The target is a DUF1016 family protein from Chloroflexota.

Target sequence: MVPQIKKRSVGIRYRTEAGEIDILCLDSDNNFVVIELKRNKAPDKVVAQTDRYIAWVKENLAQPNQQVRGLIIAKSLDNHLAYTLSQRQNIAFWAYSWHLRFDKNIVQSELVKSTAADVNSEDTTNTK

Starting minibinder: MEAELVLEIRAPKSENADETFQAIAEELAEMLQEEFKGFGKKSVYEVIEIRGDYLVFRRRREED

The predicted pose of the binder on its target:
């Protein structure tokens, strides 16, 4: 995607009559990308939400020679949604994860590293 | 507290993903601030690793 997502008419938290798009940008081929970010597992309605934004961008912003595609970014995707998305050529899914890294005094002992690794395992999804 | 929030984004192989990951990482980090209120200080983001089919970003405290 082109770094113009911080520009005015295409950008962060883009408000439309269809709702607020988390990130709206142009890729290097000058096609629109509607990006939806979800904090946790992708909710069941995320595909319909993304479709609604794609339709709005097609009707209001895209020129006839521009494509509009969707991208859902979340921690995980249920099998049901994965099958739904596998049949759609215009919406992609990217997974993300996060963890904390402690770098004061660096990791001083194997115990600390071992404990941190266990805590950071994906098994503790959504843990606070 | 001397902790860093490390974000990992798993994207399909793509030659065109590099420049947009920074913006995506920034928005993910902002979205996650509600979960880590102690991380609301100044921060910077950096790509720290490329692992085959995904990129690793790190949010660090803004230096100085």
């Amino acid at each position: 995607m082109v770094p113009q997502i911080k520009k005015r008419s295409v950008g962060i938290r883009y408000r439309t009559e269809a709702g607020e798009i988390d990130i709206l940008c142009l890729d290097s081929d000058n096609n629109f990308v509607v990006i939806e970010l979800k904090r946790n597992k992708a909710p069941d309605k995320v595909v319909a939400q993304t479709d609604r934004y794609i339709a709005w961008v097609k009707e209001n912003l895209a020129q006839p020679n521009q494509q509009v595609r969707g991208l859902i970014i979340a921690k995980s995707l249920d099998n049901h949604l994965a099958y739904t998305l596998s049949q759609r050529q215009n919406i992609a899914f990217w997974a993300y994860s996060w963890h904390l890294r402690f770098d004061k005094n660096i990791v001083q002992s194997e115990l600390v590293k071992s404990t941190a690794a266990d805590v950071n395992s994906e098994d503790t999804t959504n843990t606070k | 507290m001397e902790a860093e929030l490390v974000l990992e984004i798993r994207a399909p192989k793509s030659e065109n993903a590099d420049e947009t990951f920074q913006a995506i990482a920034e928005e993910l980090a902002e979205m996650l601030q509600e979960e880590f209120k102690g991380f609301g200080k100044k921060s910077v983001y950096e790509v720290i690793e490329i692992r085959g089919d995904y990129l690793v970003f790190r949010r660090r405290r803004e230096e100085d």

All structures and changes in binding described here are computed predictions, not laboratory measurements.

## Step 1: F21→Y + E26→R

The starting sequence is the first working design. In its helix, F21 rests against target W94, while E26 has no lasting partner. The mutant should bind about as well as the working design, which is retained. Y21 still meets W94 and R26 stays free, suggesting that either aromatic ring serves at position 21.

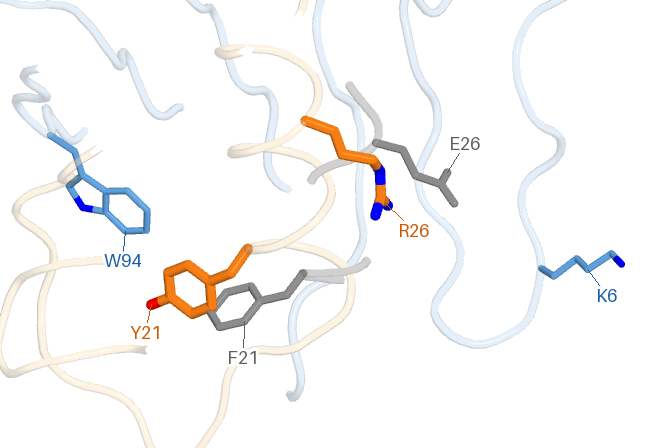
F21→Y + E26→R with target K6 and W94, showing old side chains in gray, new ones in orange and target residues in blue. Here and below, any dashes link polar atoms that lie close in one sampled model; the text follows the consensus of the predictions, so the two can differ.

## Step 2: V6→E + I24→V

Binder V6 pairs its backbone with target H99 and touches that side chain; helical I24 nestles among target I35, I73 and W94. The variant is predicted to perform worse than the working design and is dropped. No reliable binding arrangement emerges. Valine may underfill the hydrophobic patch, or glutamate may weaken the strand.

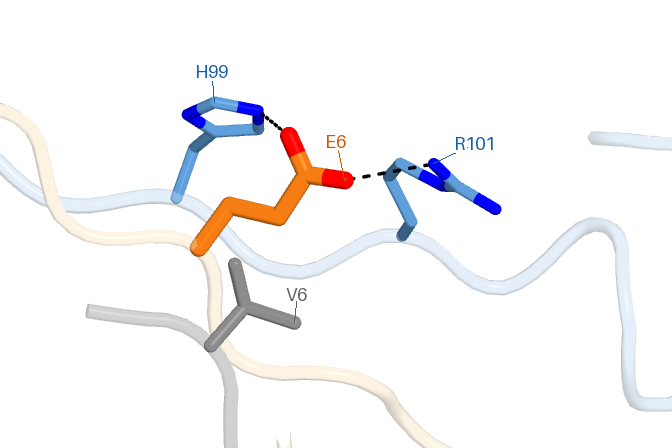
V6→E with target H99 and R101.

## Step 3: L7→N + M31→Q

In the binder's first strand, L7 grazes target S97 and W98, while helical M31 lies against target L37 and R39. The predicted outcome is looser binding, so the working design stands. The variant cannot be placed with confidence, but both replacements remove hydrophobic surface that may support the fold or the interface.

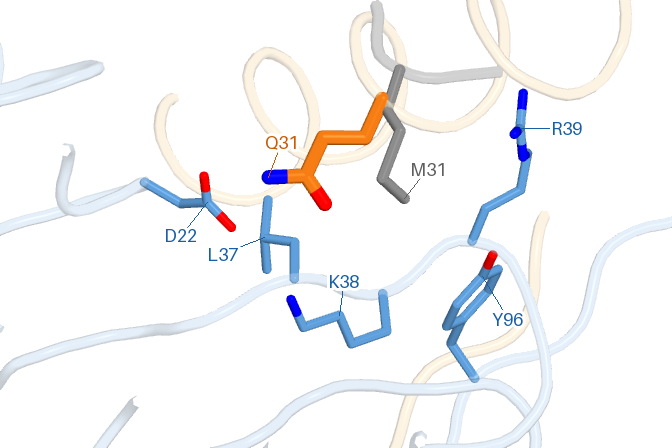
M31→Q, laid onto the earlier design's pose, with target L37, K38, R39 and Y96.

## Step 4: E2→K + Y45→R

Binder E2 forms a backbone hydrogen bond with target D103, bringing like charges together; Y45, in the second strand, has no steady target contact. The mutant should bind more avidly and becomes the working design. K2 keeps the bond as the pose shifts. Binder L5 and F39 now reach target L100 and F102, respectively, and the M31 backbone bonds to target R39. Relief of repulsion is plausible, though R45 may contribute indirectly.

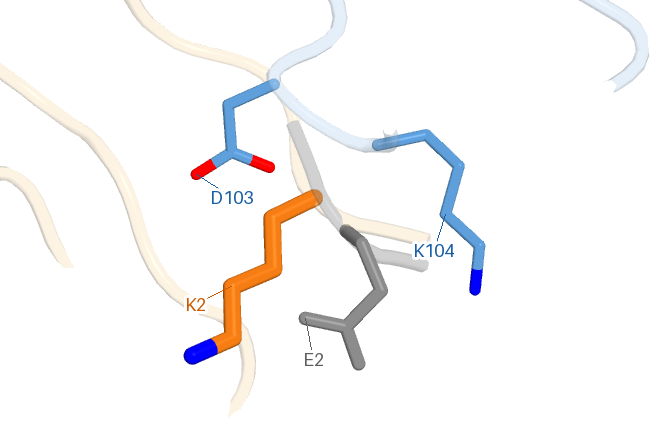
E2→K with target D103 and K104.

## Step 5: A17→I + L32→H + E35→Y

These binder residues lie in loops: A17 brushes target I5, while L32 and E35 lean on target W98. The variant is predicted to perform far better and becomes the working design. H32 fits against target R39, Y96 and W98 and hydrogen-bonds to the R39 backbone. Y35 lies on W98, and I17 has no steady partner. A compact polar ring seems suited to this mix of aromatic surface and exposed backbone, although no replacement can take sole credit.

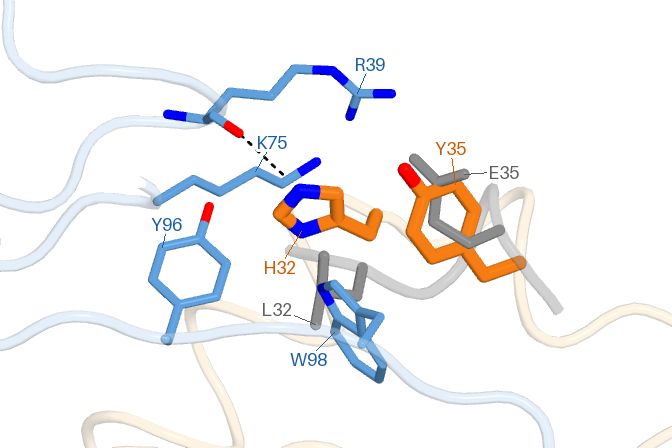
L32→H + E35→Y with target R39, K75, Y96 and W98.

## Step 6: E4→Q + E8→N + A29→F

Binder E4 and E8 pair with the backbones of target R101 and S97. E4 also sits near acidic target D103, E8 hydrogen-bonds to target H99, and helical A29 skims target W98. The expected outcome is looser binding, and the variant is discarded. The strand's bonds survive, but F29 now presses on W98 while binder Y35 loses it, perhaps because the rings compete for space.

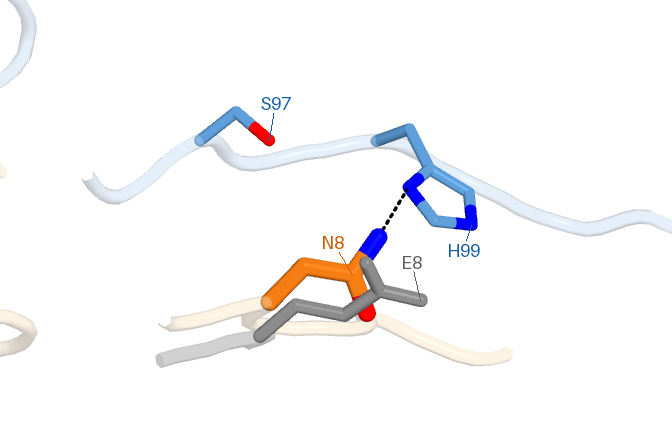
E8→N with target S97 and H99.

## Step 7: E15→D + H32→Y

Binder loop residue E15 touches target W94, and H32 occupies the site formed by target R39, Y96 and W98. The mutant should bind far less avidly than the working design and is rejected. The shorter D15 loses W94, whereas Y32 keeps histidine's contacts and adds a hydrogen bond to Y96. Lost packing or the larger ring's bulk may outweigh that bond.

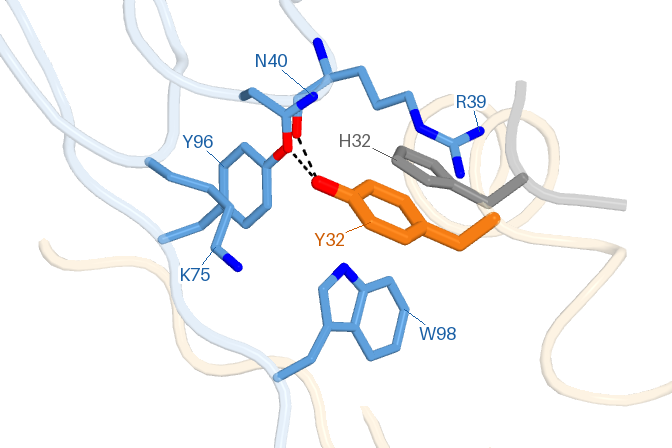
H32→Y with target R39, Y96 and W98.

## Step 8: V6→F + E15→R + E19→R

Binder V6 pairs with target H99, E15 touches target W94, and helical E19 just reaches target R8. The variant is predicted to perform on par with the working design, which stays. F6 covers target H99 and R101, R15 keeps W94 and bonds through its backbone to target R69, and R19 grazes target S9. These positions appear tolerant, but the added contacts bring no net gain.

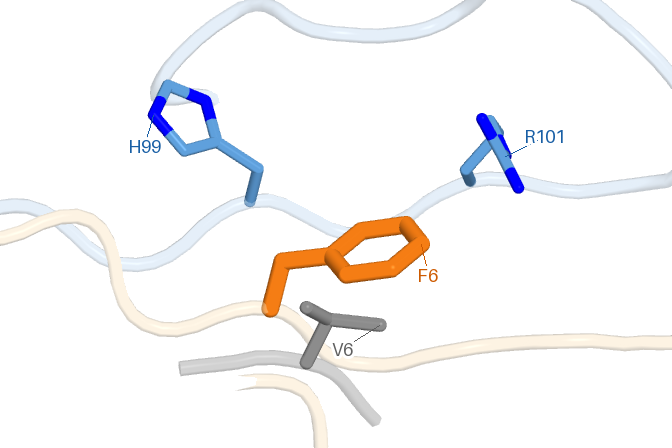
V6→F with target H99 and R101, the old binder laid onto the new pose.

## Step 9: E8→V + Y35→G

Binder E8 bonds to target S97 and H99, and Y35 rests on target W98. The computed outcome is looser binding, and neither replacement is kept. V8 preserves backbone pairing but loses the hydrogen bond to H99. G35 leaves W98, and a salt bridge from binder E34 to target R39 disappears, possibly because glycine loosens the loop.

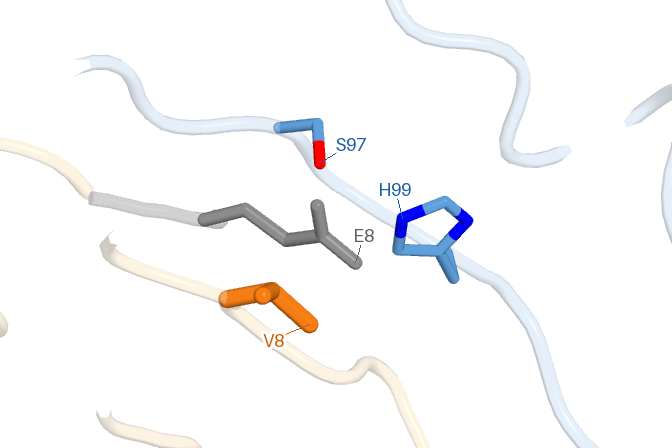
E8→V with target S97 and H99.

## Step 10: A11→K + I17→A + Y35→E

Binder strand residue A11 touches target W94, I17 has no steady partner, and Y35 covers target W98. The mutant should bind far less avidly and is set aside. K11 still meets W94, and A17 stays free. E35 trades W98 for a salt bridge with target R39, while binder E27 and E34 lose theirs to target R13 and R39. Reverting positions 17 and 35 may undo part of the earlier gain, though K11 could also be responsible.

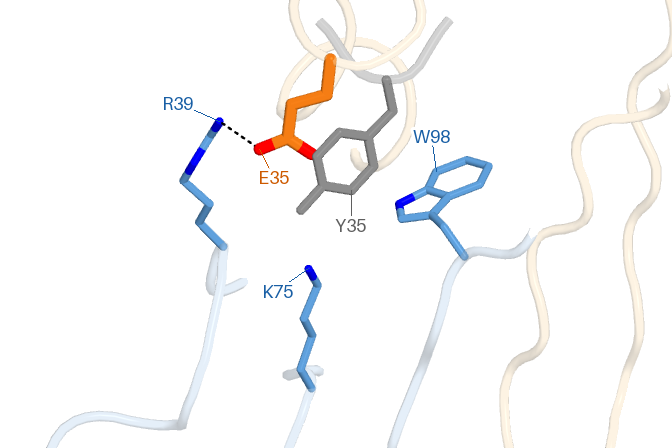
Y35→E with target R39, K75 and W98.

## Step 11: E8→T + H32→Y

Binder E8 engages target S97 and H99, while H32 meets target R39, Y96 and W98. The variant is predicted to perform worse, leaving the working design unchanged. T8 loses H99, and Y32 again adds a bond to Y96. Both variants carrying Y32 decline, which hints that histidine fits better, although neither isolates it.

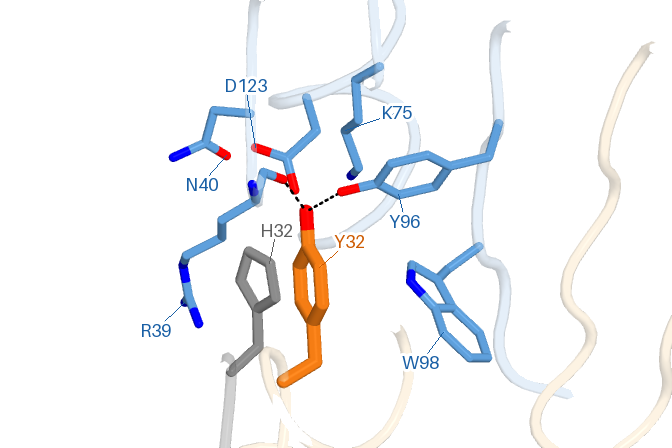
H32→Y with target R39, K75, Y96 and W98.

## Step 12: E4→F + E8→S + M31→Y

Binder E4 pairs with target R101, E8 bonds to target S97 and H99, and M31 lies on target L37 and R39. The modelled outcome is looser binding, and the variant is dropped. F4 touches target D103, S8 loses H99, and Y31 spreads over target L37, K38 and R39. The pose shifts, suggesting that the larger rings are accommodated at some cost.

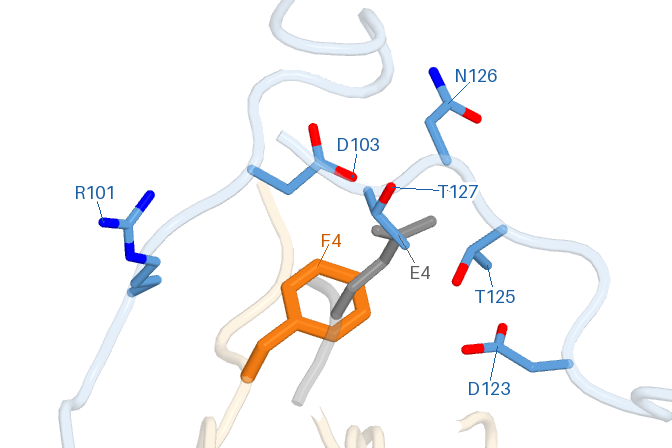
E4→F with target R101 and D103.

## Step 13: N16→I + E34→Q + F36→Y

In the binder's loops, N16 has no steady partner, E34 forms a salt bridge with target R39, and F36 touches target W98. The mutant should bind far less avidly and is not kept. I16 reaches target W94, but Q34 and Y36 both disengage. Losing the charge pair and the aromatic packing probably outweighs the new contact.

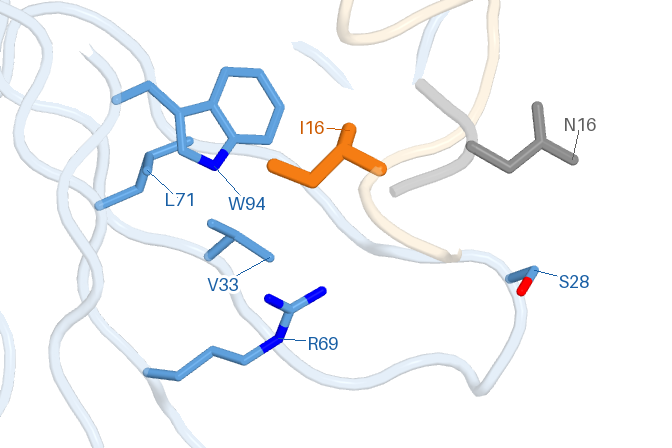
N16→I with target S28, R69, L71 and W94.

## Step 14: M1→E + H32→V

Binder M1 rests on target F102, and H32 spans target R39, Y96 and W98. The variant is predicted to perform far worse and is discarded. The pose shifts, E1 leaves F102, and V32 retains only W98. Valine lacks histidine's reach and side-chain hydrogen bonding, a likely cost alongside the lost terminal contact.

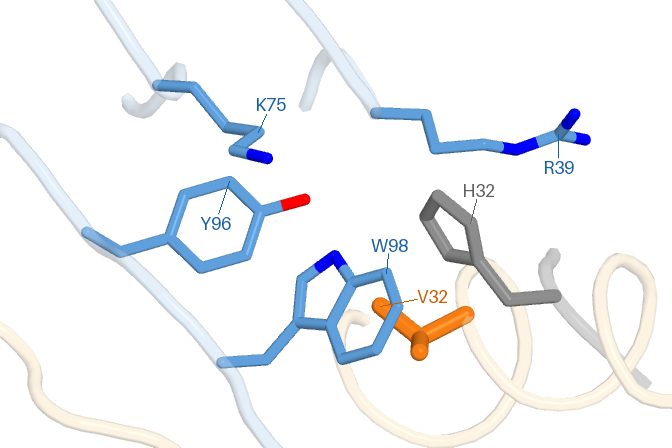
H32→V with target R39, K75, Y96 and W98.

## Step 15: A3→I + M31→P

Binder A3 touches target F102, while M31 contacts target L37 and R39. The expected outcome is far looser binding, so the working design stands. No dependable pose is found. Proline may distort the end of the helix, and isoleucine may crowd F102.

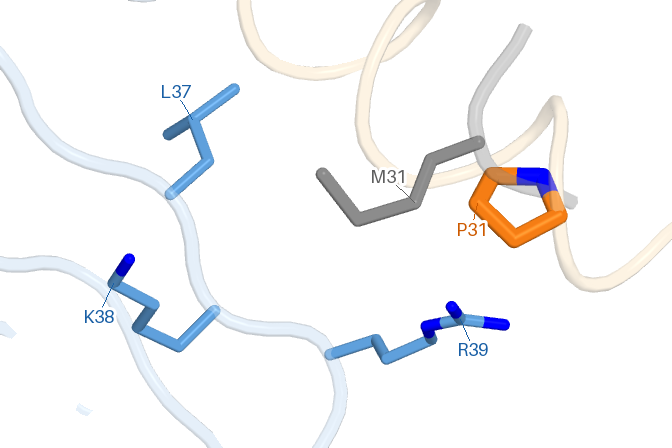
M31→P with target L37, K38 and R39.

## Step 16: E4→D + A29→P

Binder E4 pairs with target R101, and A29 lightly touches target W98. The mutant should bind far less avidly and is rejected. Its placement is uncertain, so contacts offer no explanation. Proline tends to break helices and aspartate is a poor strand former, so either could disturb the fold.

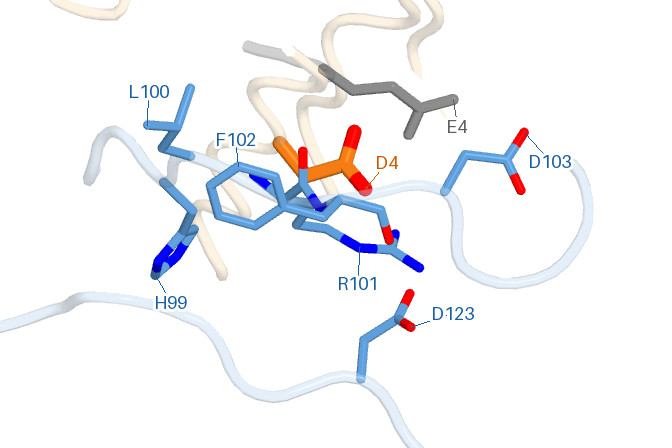
E4→D, laid onto the earlier design's pose, with target H99, R101 and D103.

## Step 17: E8→S + L28→W

Binder E8 bonds to target S97 and H99, and helical L28 fits against target L37 and Y96. The variant is predicted to perform far worse and is dropped. It has no convincing pose. Since S8 still allows one in step 12, suspicion falls on tryptophan overfilling the leucine's space.

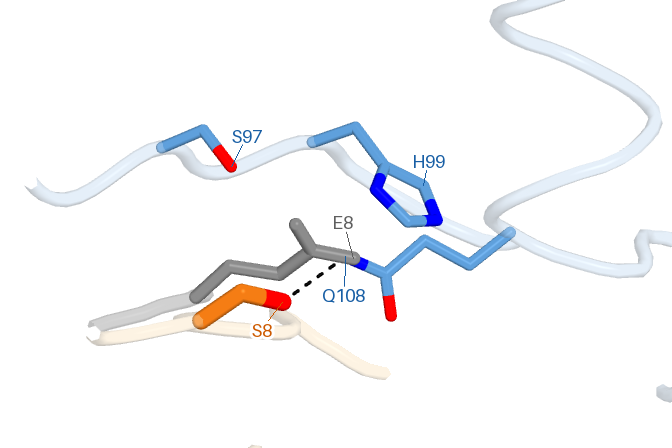
E8→S with target S97, H99 and Q108.

## Step 18: L5→H + E34→Y

Binder strand residue L5 lies on target W98, and E34 pairs with the charge of target R39. The computed outcome is far looser binding, and neither replacement is kept. H5 hydrogen-bonds to W98 and touches target L100, while Y34 gives up the salt bridge for W98. Binder H32 loses target Y96 and binder Y35 loses W98, suggesting that the newcomers disrupt the packing around the tryptophan.

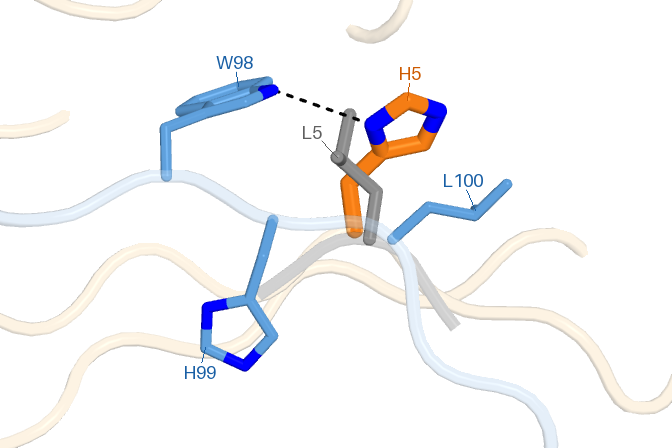
L5→H with target W98, H99 and L100.

## Step 19: M31→E + R60→A

Binder M31 rests on target L37 and R39, while R60, in the third strand, sits near the like charge of target R101. The mutant should bind more avidly and becomes the working design. E31 keeps the backbone bond to R39 and gains a salt bridge with target R13. A60 makes no steady contact, and binder N16 settles against target D27 and S28. Better charge matching is the likely reason, though the replacements are not tested separately.

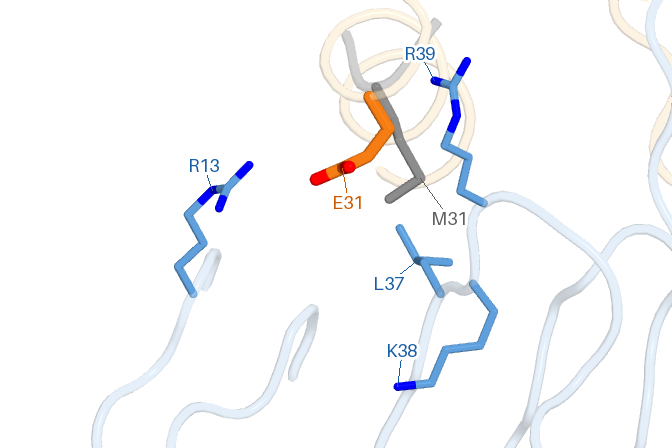
M31→E with target R13, L37, K38 and R39.

## The resulting design

The best design carries E2→K + A17→I + M31→E + L32→H + E35→Y + Y45→R + R60→A. Its interface is confidently modelled, and it is predicted to bind far better than the start.

Final sequence: MKAELVLEIRAPKSENIDETFQAIAEELAEEHQEYFKGFGKKSVREVIEIRGDYLVFRRAREED

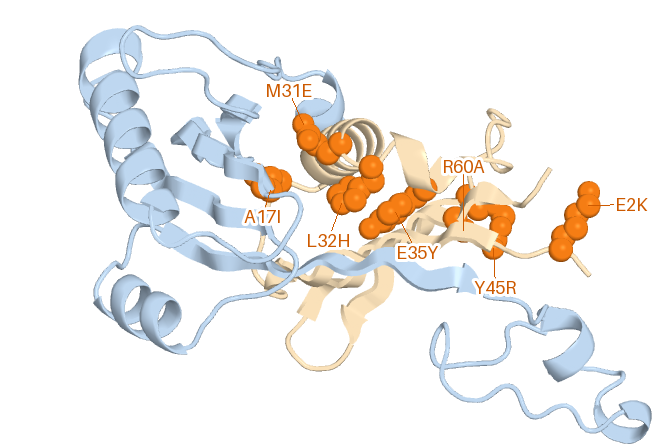
The whole final complex, with the target pale blue, the binder pale orange and side chains that differ from the start as orange spheres.

## What this target wants

The predictions favor a binder strand whose positions 4, 6, 8 and 10 pair with the backbone of target R101, H99, S97 and A95. Position 6 accepts valine or phenylalanine. Glutamate is the safest choice at 8, although it is only ever replaced alongside other residues.

They also favor hydrophobic cover beside that strand. Binder I9, A11, P12, F21 and I24 surround target W94; binder L7 and L28 meet target Y96; and binder L5, Y35 and F36 cover target W98. Histidine is preferred at binder position 32, where it combines ring packing with a hydrogen bond to the target backbone. Acidic residues at binder 27, 31 and 34 complement target R13 and R39, and the improved designs shed like charges at binder 2 and 60.

The predictions disfavor proline in the helix, large rings at binder 28, 29 and 31, and loss of the packing or salt bridge from positions 32 to 36. Because the replacements come in groups, these preferences remain inferences. New contacts appear most useful when they leave the existing packing and charge pairs intact.